The target was a putative PhzC/PhzF-type epimerase from Pentapetalae.

Target sequence: MAKKPVRYCVIDAFADSAFKGNPAAVCLLEEERDEEWLQAVAREFNISETCYLTRLSDESNAESIPRFRLRWFTPVAEVKICGHATLAASHFLFSYDLVKSDTIEFSTLSGILTAKRAPNTKLSDSSISQKGNAPDGFLIELDFPVVPITEYDGADEASTISKSLNGASVNEIHKTTIGDLIVVLPSGEAVVEVEPNFDEIQQCPGRGIIITGLAPTGSGFDFFSRFFCPKLGINEDPVCGSAHCALAPYWSKKLGKCDFIAYQASPRSGMLNLHLDEKNQRLLLRGKAIAVMEGNILV

Starting minibinder sequence: KLSLEEVEKIARAYGKSIFDDLNIDPGEVFIDLMEDYDFDDEQIEVLKKVFVKLFGEEEWDELYEEYKRR

Computed backbone of the complex, before any changes:
């Protein structure tokens, strides 16, 4: 009659401190639950994403990569994939020592996804790295396809887009194959300073508007971004991985490199470490995460 | 039975999630949604309004013709 409690954690993805980045709830299932239960729990959390892990591999089998079923739910529906919740789920498994490998495979509605504990490539500010010491934790690496930028049409709309951004100067406009506009501003400072008019953005073309600009000199970042998606019921996405799958090829061409540290300048803010694999047209998205809440679902 | 407000929120959630199966046009994602939920005509009109606002009416006409063929 009484069901075993379900362990959960709320984790801020793409954040190096609490209350930044993009939050997700991660629930560890000892056994599959029916869809009505999964949706009800997601509704109870009422955050952008709740995801559920069910182990598929033998815990004691050191020969195989750990495999989990991973499902993602908004408060209203199951979705096919969510990048920040995948990073959160990976953080949960790695940080609570639920896996032995540096690689996890997830079985999902979008097929097999892989998460890796990224090596500490080089310490940006420190030579004090000690053997076995990772004082800030680790990076989690996800592998996503590049999002192509399609031929720009709608040059007449630059003034409309500028108005929706409270008069911001617009240098370039691109469209992603998944329906977003990329609006390039003169600088990262301009990105930060935008005061978006969400009602006017509702009237612009595109699913959402990504704004971007070159990061300020000396900031430690390569470029800044923000993502406005009021048509989706979310005025500003705190950290958007898919936006960076489109932005990385753009900035690679502009800056002549394939490795970036990006800052999404939303109110919560977030940081993404990006590697563009030009050969395979893949983007390696790397981020930190911070556990904020943990507990048990008792029903 | 889902309310029309719930259908609208589901449509927006699917619109947000389109990123990650990158051979996908938006039409395929919304066809999958309609197949999964078996919406009635009023619910489909709400779905259409959301889709058209995000991706355009021509894209909707193409996806709906494909959905009806299935």
């Amino acid at each position: 009659m009484a069901k075993k409690p379900v362990r959960y954690c709320v984790i801020d993805a793409f954040a190096d401190s609490a209350f930044k980045g993009n939050p997700a709830a991660v629930c560890l299932l000892e056994e599959e639950r029916d869809e009505e239960w999964l949706q009800a729990v997601a509704r109870e959390f009422n955050i952008s994403e709740t995801c559920y892990l069910t182990r598929l591999s033998d815990e004691s089998n050191a020969e195989s990569i750990p495999r989990f079923r991973l499902r993602w739910f908004t408060p209203v529906a199951e979705v096919k994939i969510c990048g920040h919740a995948t990073l959160a789920a990976s953080h949960f498994l790695f940080s609570y020592d639920l896996v032995k490998s540096d690689t996890i495979e997830f079985s999902t509605l979008s097929g097999i996804l892989t998460a890796k504990r990224a090596p500490n490539t080089k310490l940006s500010d420190s030579s004090i790295s000690q053997k076995g010491n990772a004082p800030d934790g680790f990076l989690i690496e996800l592998d996503f396809p590049v999002v192509p930028i399609t031929e720009y049409d709608g040059a007449d709309e630059a003034s409309t887009i500028s108005k929706s951004l409270n008069g911001a100067s617009v240098n370039e406009i691109h469209k992603t194959t998944i329906g977003d506009l990329i609006v390039v501003l003169p600088s990262g400072e301009a990105v930060v300073e935008v005061e978006p008019n969400f009602d006017e953005i509702q009237q612009c073309p595109g699913r959402g508007i990504i704004i971007t600009g070159l990061a300020p000199t000396g900031s430690g970042f390569d470029f800044f971004s923000r993502f406005f998606c009021p048509k989706l019921g979310i005025n500003e996405d705190p950290v958007c991985g898919s936006a960076h799958c489109a932005l990385a090829p753009y900035w690679s061409k502009k800056l002549g490199k394939c490795d970036f540290i990006a800052y999404q300048a939303s109110p919560r803010s977030g940081m993404l470490n990006l590697h563009l694999d030009e050969k395979n047209q893949r983007l390696l998205l790397r981020g930190k995460a911070i556990a904020v809440m943990e507990g048990n679902i008792l029903v | 039975k889902l309310s029309l407000e719930e259908v609208e929120k589901i449509a927006r959630a699917y619109g947000k999630s389109i990123f990650d199966d990158l051979n996908i046009d938006p039409g395929e994602v919304f066809i999958d949604l309609m197949e999964d939920y078996d919406f009635d005509d009023e619910q489909i009109e709400v779905l259409k309004k959301v889709f058209v606002k995000l991706f355009g009416e021509e894209e909707w006409d193409e996806l709906y013709e494909e959905y009806k063929r299935r």

All structures and binding outcomes here were computed, and none came from an assay.

The first candidate was I10F/F55L. The binder's I10, in helix 1, had rested on target V76 and A77, and F55, in helix 3, on target R207 (residues numbered above 70 always belong to the target). Relative to the parent sequence, the pair made a poorer predicted binder. No reliable pose emerged, so neither change could be singled out.

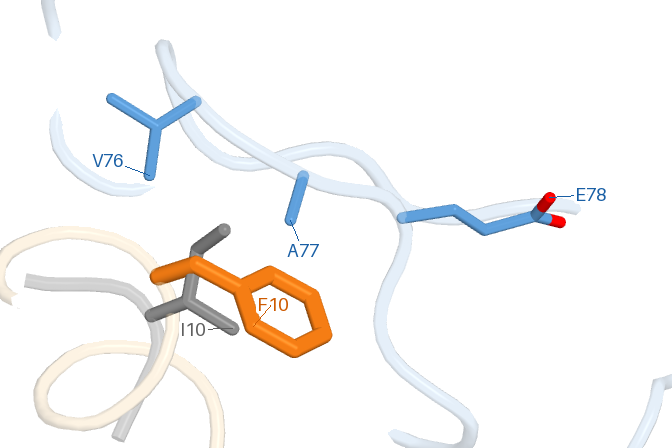
I10F beside target V76, A77 and E78, with the old side chain gray, the new one orange and target residues blue. Only one of the repeated predictions is pictured each time, with dashes for its possible hydrogen bonds; the text goes by what most predictions agree on, which may be fewer bonds.

Next came R12N/K16E, both in helix 1. R12 had hydrogen-bonded to the K231 backbone, while K16 lay along L232 and I234 and formed a salt bridge with D237. The predicted effect on binding was negative, and the binder's placement became uncertain. Putting a carboxylate near D237 plausibly replaced attraction with repulsion.

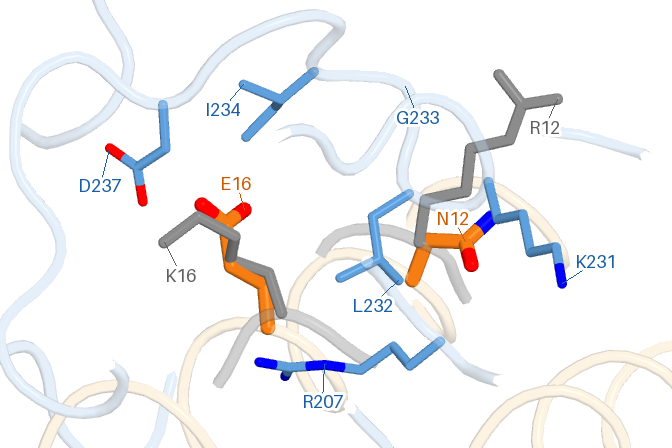
R12N and K16E with target R207, K231, L232, I234 and D237.

In K9R/Y14R/K53I, helix 1 residue K9 had touched V76, Y14 had grazed A77 and E78, and helix 3 residue K53 had hydrogen-bonded to Q202 and K231. The variant behaved as a compromised binder in the model. Without a dependable pose, the cause remained open.

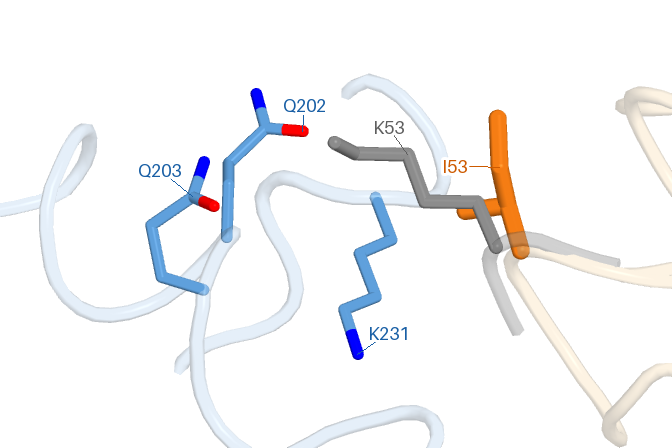
K53I near target Q202, Q203 and K231.

R12Y/S17A/F19I altered R12 again, along with S17, which sat against V79, and F19, which lay among F144, V147, I178, S242 and C245. The predicted advantage went to the parent sequence. The variant had no convincing pose, and any of the three changes could have contributed.

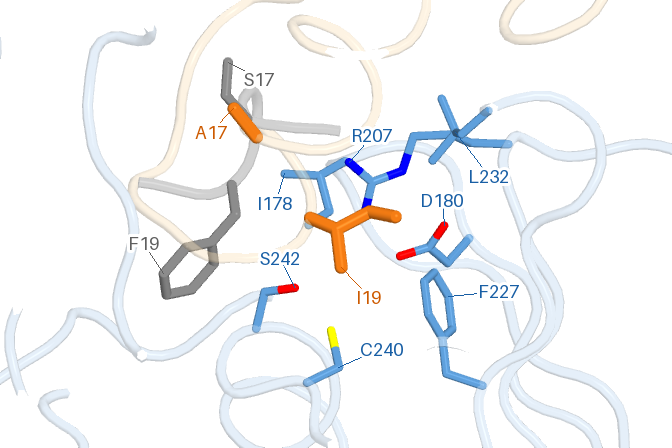
F19I and S17A, laid onto the parent's pose, with target I178, R207, F227 and S242.

F19E/D21F/L22H revisited F19 and changed the following loop, where D21 had only brushed S110 and L22 had no consistent partner. Predicted affinity increased, and this became the parent sequence. E19 kept only the S242 contact and R12 lost its bond to K231, but F21 now met I81 and H22 met P145. New packing by the loop may have outweighed those losses, although no change was tested alone.

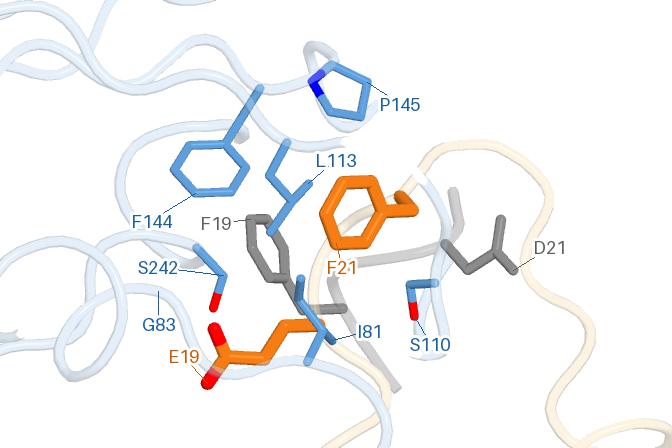
F19E and D21F with target I81, S110, F144, P145 and S242.

Y14F/H22G/L54F followed. In the new parent, Y14 had hydrogen-bonded to the E78 backbone, H22 had touched P145, and helix 3 residue L54 had nestled against R207, K231 and L232. Predicted binding went down sharply, with no trustworthy pose. Losing the tyrosine hydroxyl, losing the histidine ring and crowding the leucine's site were all possible causes.

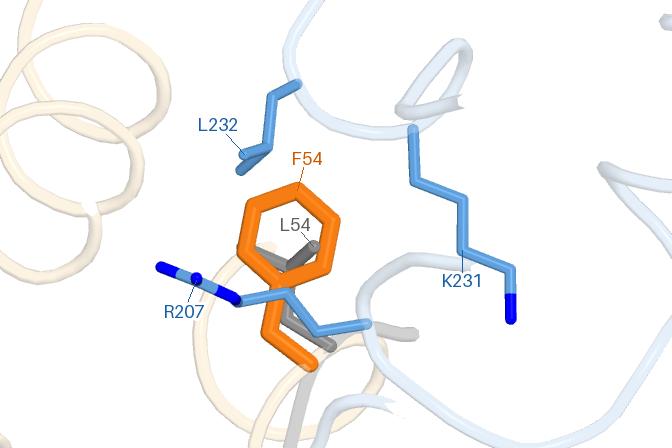
L54F beside target R207, K231 and L232.

I10F/K16R/D32S changed the contact with V76 and A77, the bridge to D237, and a second salt bridge, from D32 in helix 2 to K80. Relative to the parent, it made a far poorer predicted binder, with no settled pose. Arginine preserved the charge at position 16, but its broader tip may have fitted badly, and serine gave up the charge facing K80.

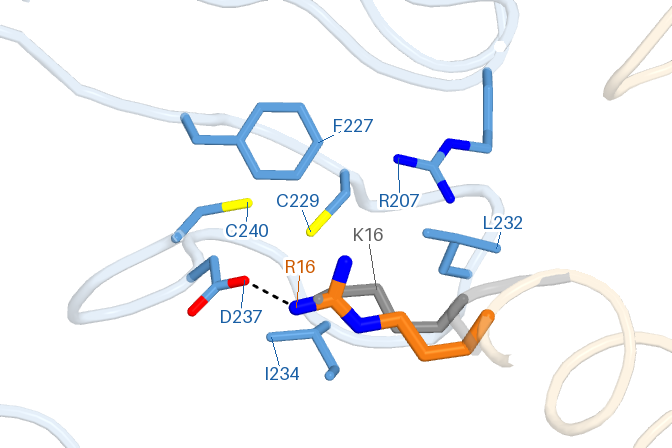
K16R among target C229, L232, I234 and D237.

Y14N/D32E/L54N replaced the residues that had engaged E78, K80 and the R207/K231/L232 patch. The computed effect on binding was strongly negative, and the pose was unresolved. Polar asparagine was probably a poor match for the carbon-rich surface that leucine had covered, though the other changes confounded that reading.

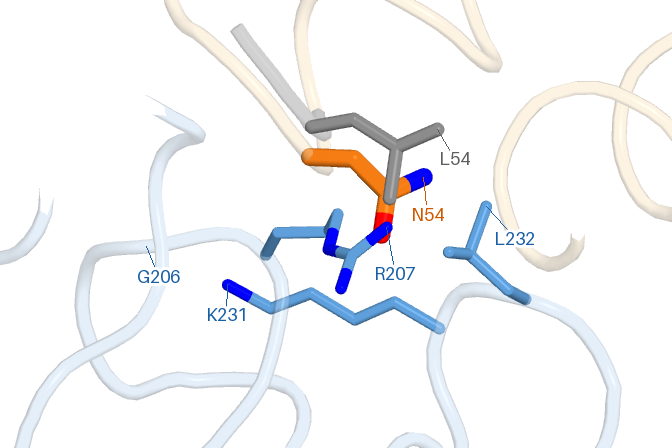
L54N with target G206, R207, K231 and L232.

K16W/E19Q/D20Y changed the lysine paired with D237 and two residues at S242, which E19 had contacted and loop residue D20 had just reached. The variant behaved as a severely compromised binder in the prediction and could not be placed reliably. Removing three charges while adding two bulky rings may have upset both pairing and fit.

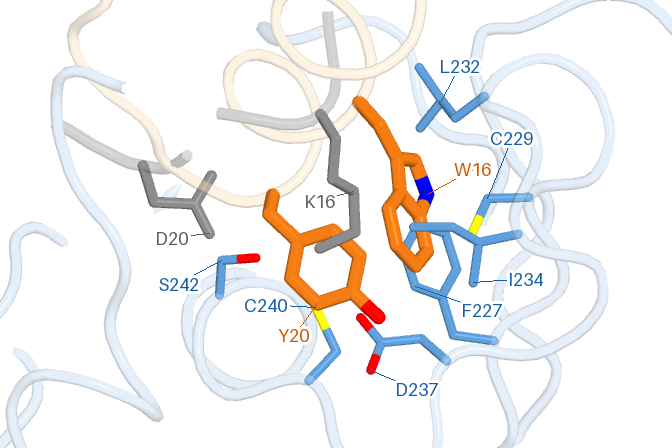
K16W and D20Y, laid onto the parent's pose, with target L232, I234, D237 and S242.

E19N/D20Q/K53E altered the same pair near S242, plus K53, which had hydrogen-bonded to Q202 and leaned on K231. The parent held the predicted advantage. N19 only skimmed I178 and S242, Q20 stayed marginal, and E53 touched K231 without bonding to Q202. R12 regained its bond to K231, but the Y14 bond and H22 packing disappeared, suggesting a looser fit overall.

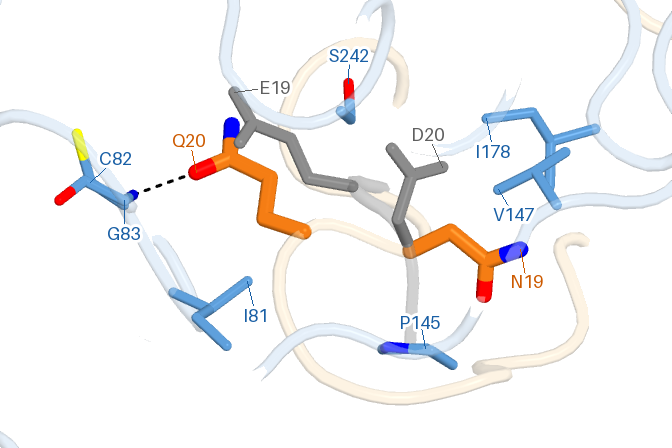
E19N and D20Q with target I81, G83, I178 and S242.

Y14R/E19R/H22R put arginine at the positions that had contacted E78, S242 and P145. Predicted affinity decreased steeply, leaving no credible pose. Three long, positive side chains may have been hard to accommodate, particularly near the target's own R207.

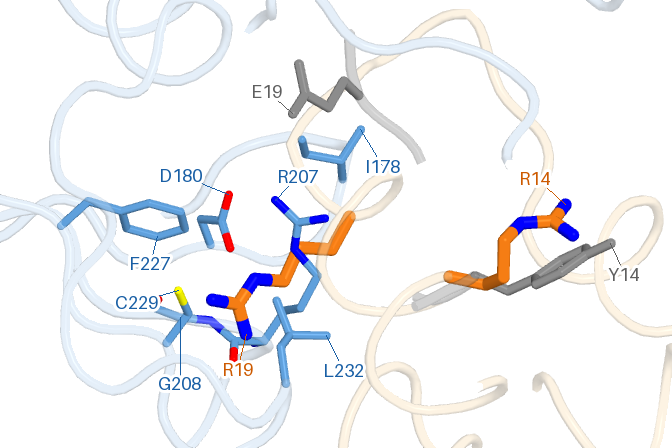
E19R and Y14R, laid onto the parent's pose, with target I178, D180, R207 and F227.

S17A/G27L paired the serine against V79 with a helix 2 glycine that had no lasting target contact. Predicted binding went up, and both changes were carried forward. A17 still touched V79, L27 stayed off the interface, and H22 gained contact with F144. The contacts explained little, but alanine suits a nonpolar neighbor, and both changes generally favor helices. S17A's earlier setback may therefore have come from its companions.

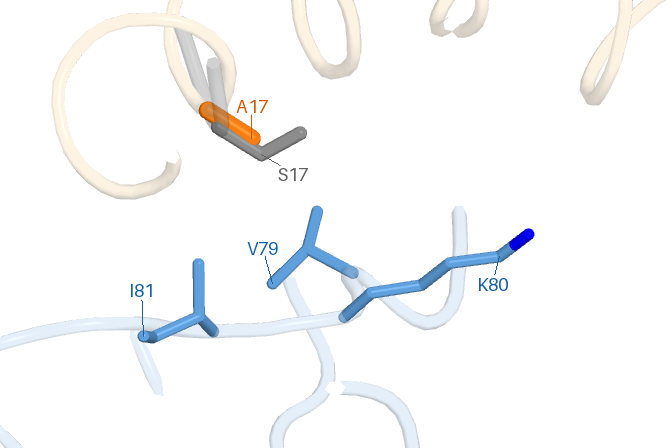
S17A beside target V79, K80 and I81.

K9R/N23G/I24Q changed the lysine on V76 and two loop residues with no regular target partners. Relative to the parent, it made a better predicted binder and took its place. R9 kept the V76 contact, G23 made none, and Q24 reached I178. Glycine may have let the loop bend to bring Q24 in, though the credit could not be divided.

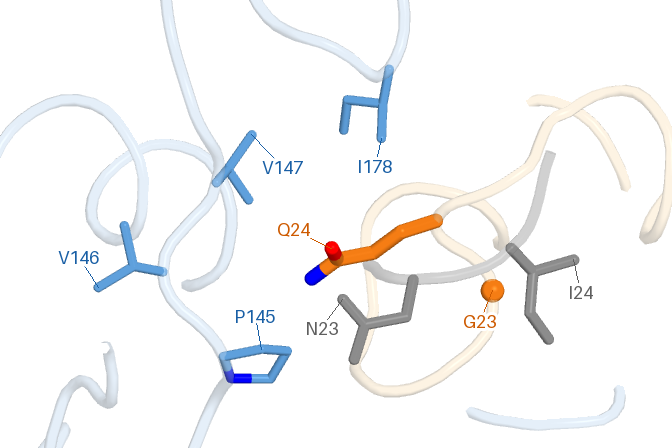
N23G and I24Q near target P145, V146, V147 and I178.

K16R/E19N/L54Y changed three well-connected residues. K16 now lay against C229, L232 and I234 while bridging to D237. E19 formed a salt bridge with R207 and touched C240 and S242, despite the nearby negative charge of D237. L54 still covered its patch and shared a backbone hydrogen bond with R207. The predicted effect was strongly negative, with no well-defined pose. Disturbing both charge pairs while enlarging residue 54 was a likely cause.

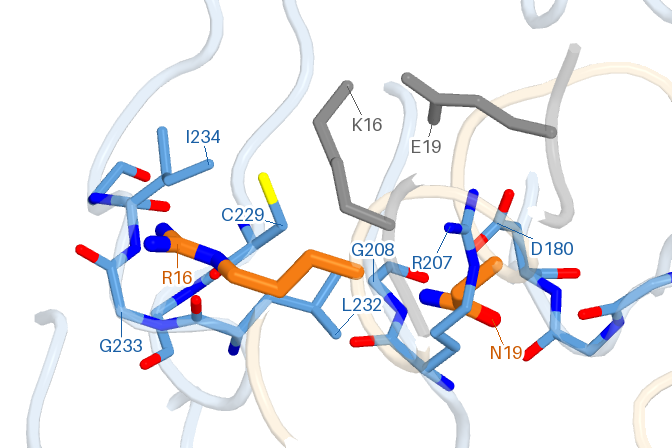
K16R and E19N, laid onto the parent's pose, with target R207, C229, L232 and I234.

R12L/K16F replaced R12, which had rested on L232, and the neighboring lysine paired with D237. The variant was modelled as a badly compromised binder. L12 still touched L232, and F16 lay against L232, I234 and D237, but the salt bridge and position 16's backbone bond to R207 were gone. E19 also lost its packing on S242, and D20 its bond to the G83 backbone. Nonpolar contact apparently could not replace the charge pair.

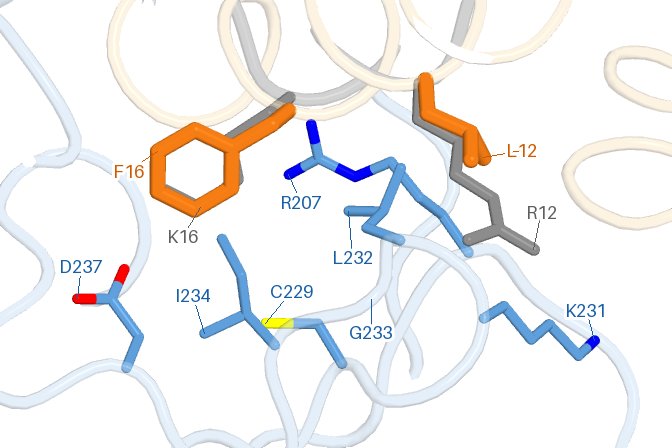
R12L and K16F with target R207, L232, I234 and D237.

E19L/F21A replaced the glutamate paired with R207 and the ring on I81. The predicted advantage lay heavily with the parent. L19 touched R207, F227 and L232 and kept the backbone bond to S242, but could form no salt bridge, while A21 scarcely reached I81. Despite small gains at R12 and D32, I10 lost V76 and K16 lost its contacts with R207 and L232. The missing charge, the missing ring or both probably loosened helix 1.

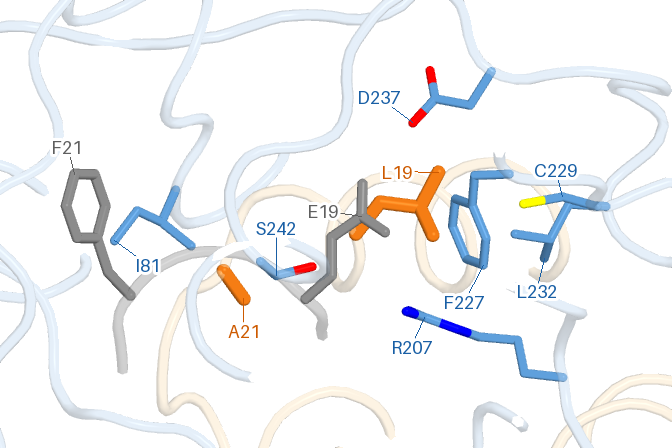
E19L and F21A with target I81, R207, F227, L232 and S242.

The best design carried K9R/S17A/F19E/D21F/L22H/N23G/I24Q/G27L. It had a confidently modelled interface and was predicted to bind far better than the start.

Final sequence: KLSLEEVERIARAYGKAIEDFHGQDPLEVFIDLMEDYDFDDEQIEVLKKVFVKLFGEEEWDELYEEYKRR

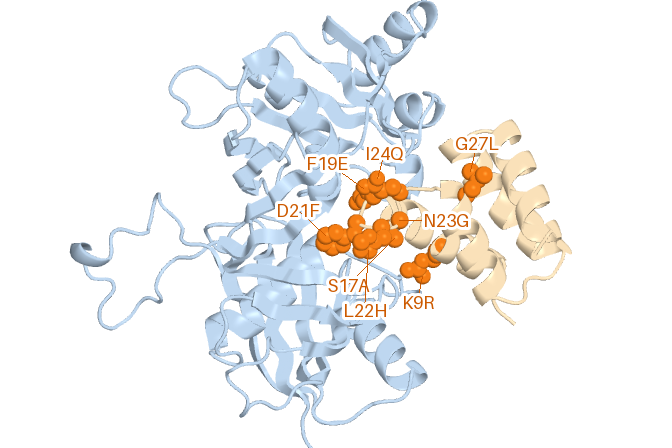
The final complex, with the target pale blue, the binder pale orange and side chains differing from the start as orange spheres.

For this target, the predictions favored two complementary charges on helix 1: lysine at binder position 16, running past L232 and I234 to D237, and glutamate at 19, facing R207. Target R207 also hydrogen-bonded to the backbones of binder G15, K16 and L54, and was flanked by L54 and F55. Around this center, the favored design placed I10 on V76 and A77, a small A17 on V79, an aromatic F21 on I81, D20 at the G83 backbone, Q24 on I178 and the acidic D36 opposite K80.

The predictions argued against replacing K16, even with arginine, against removing or reversing the charge of E19, and against aromatic or polar substitutes for L54. Because every candidate combined changes, these were patterns across variants, not isolated effects. The predicted gains came from candidates that reworked positions 21 to 27 while leaving K16 and L54 intact.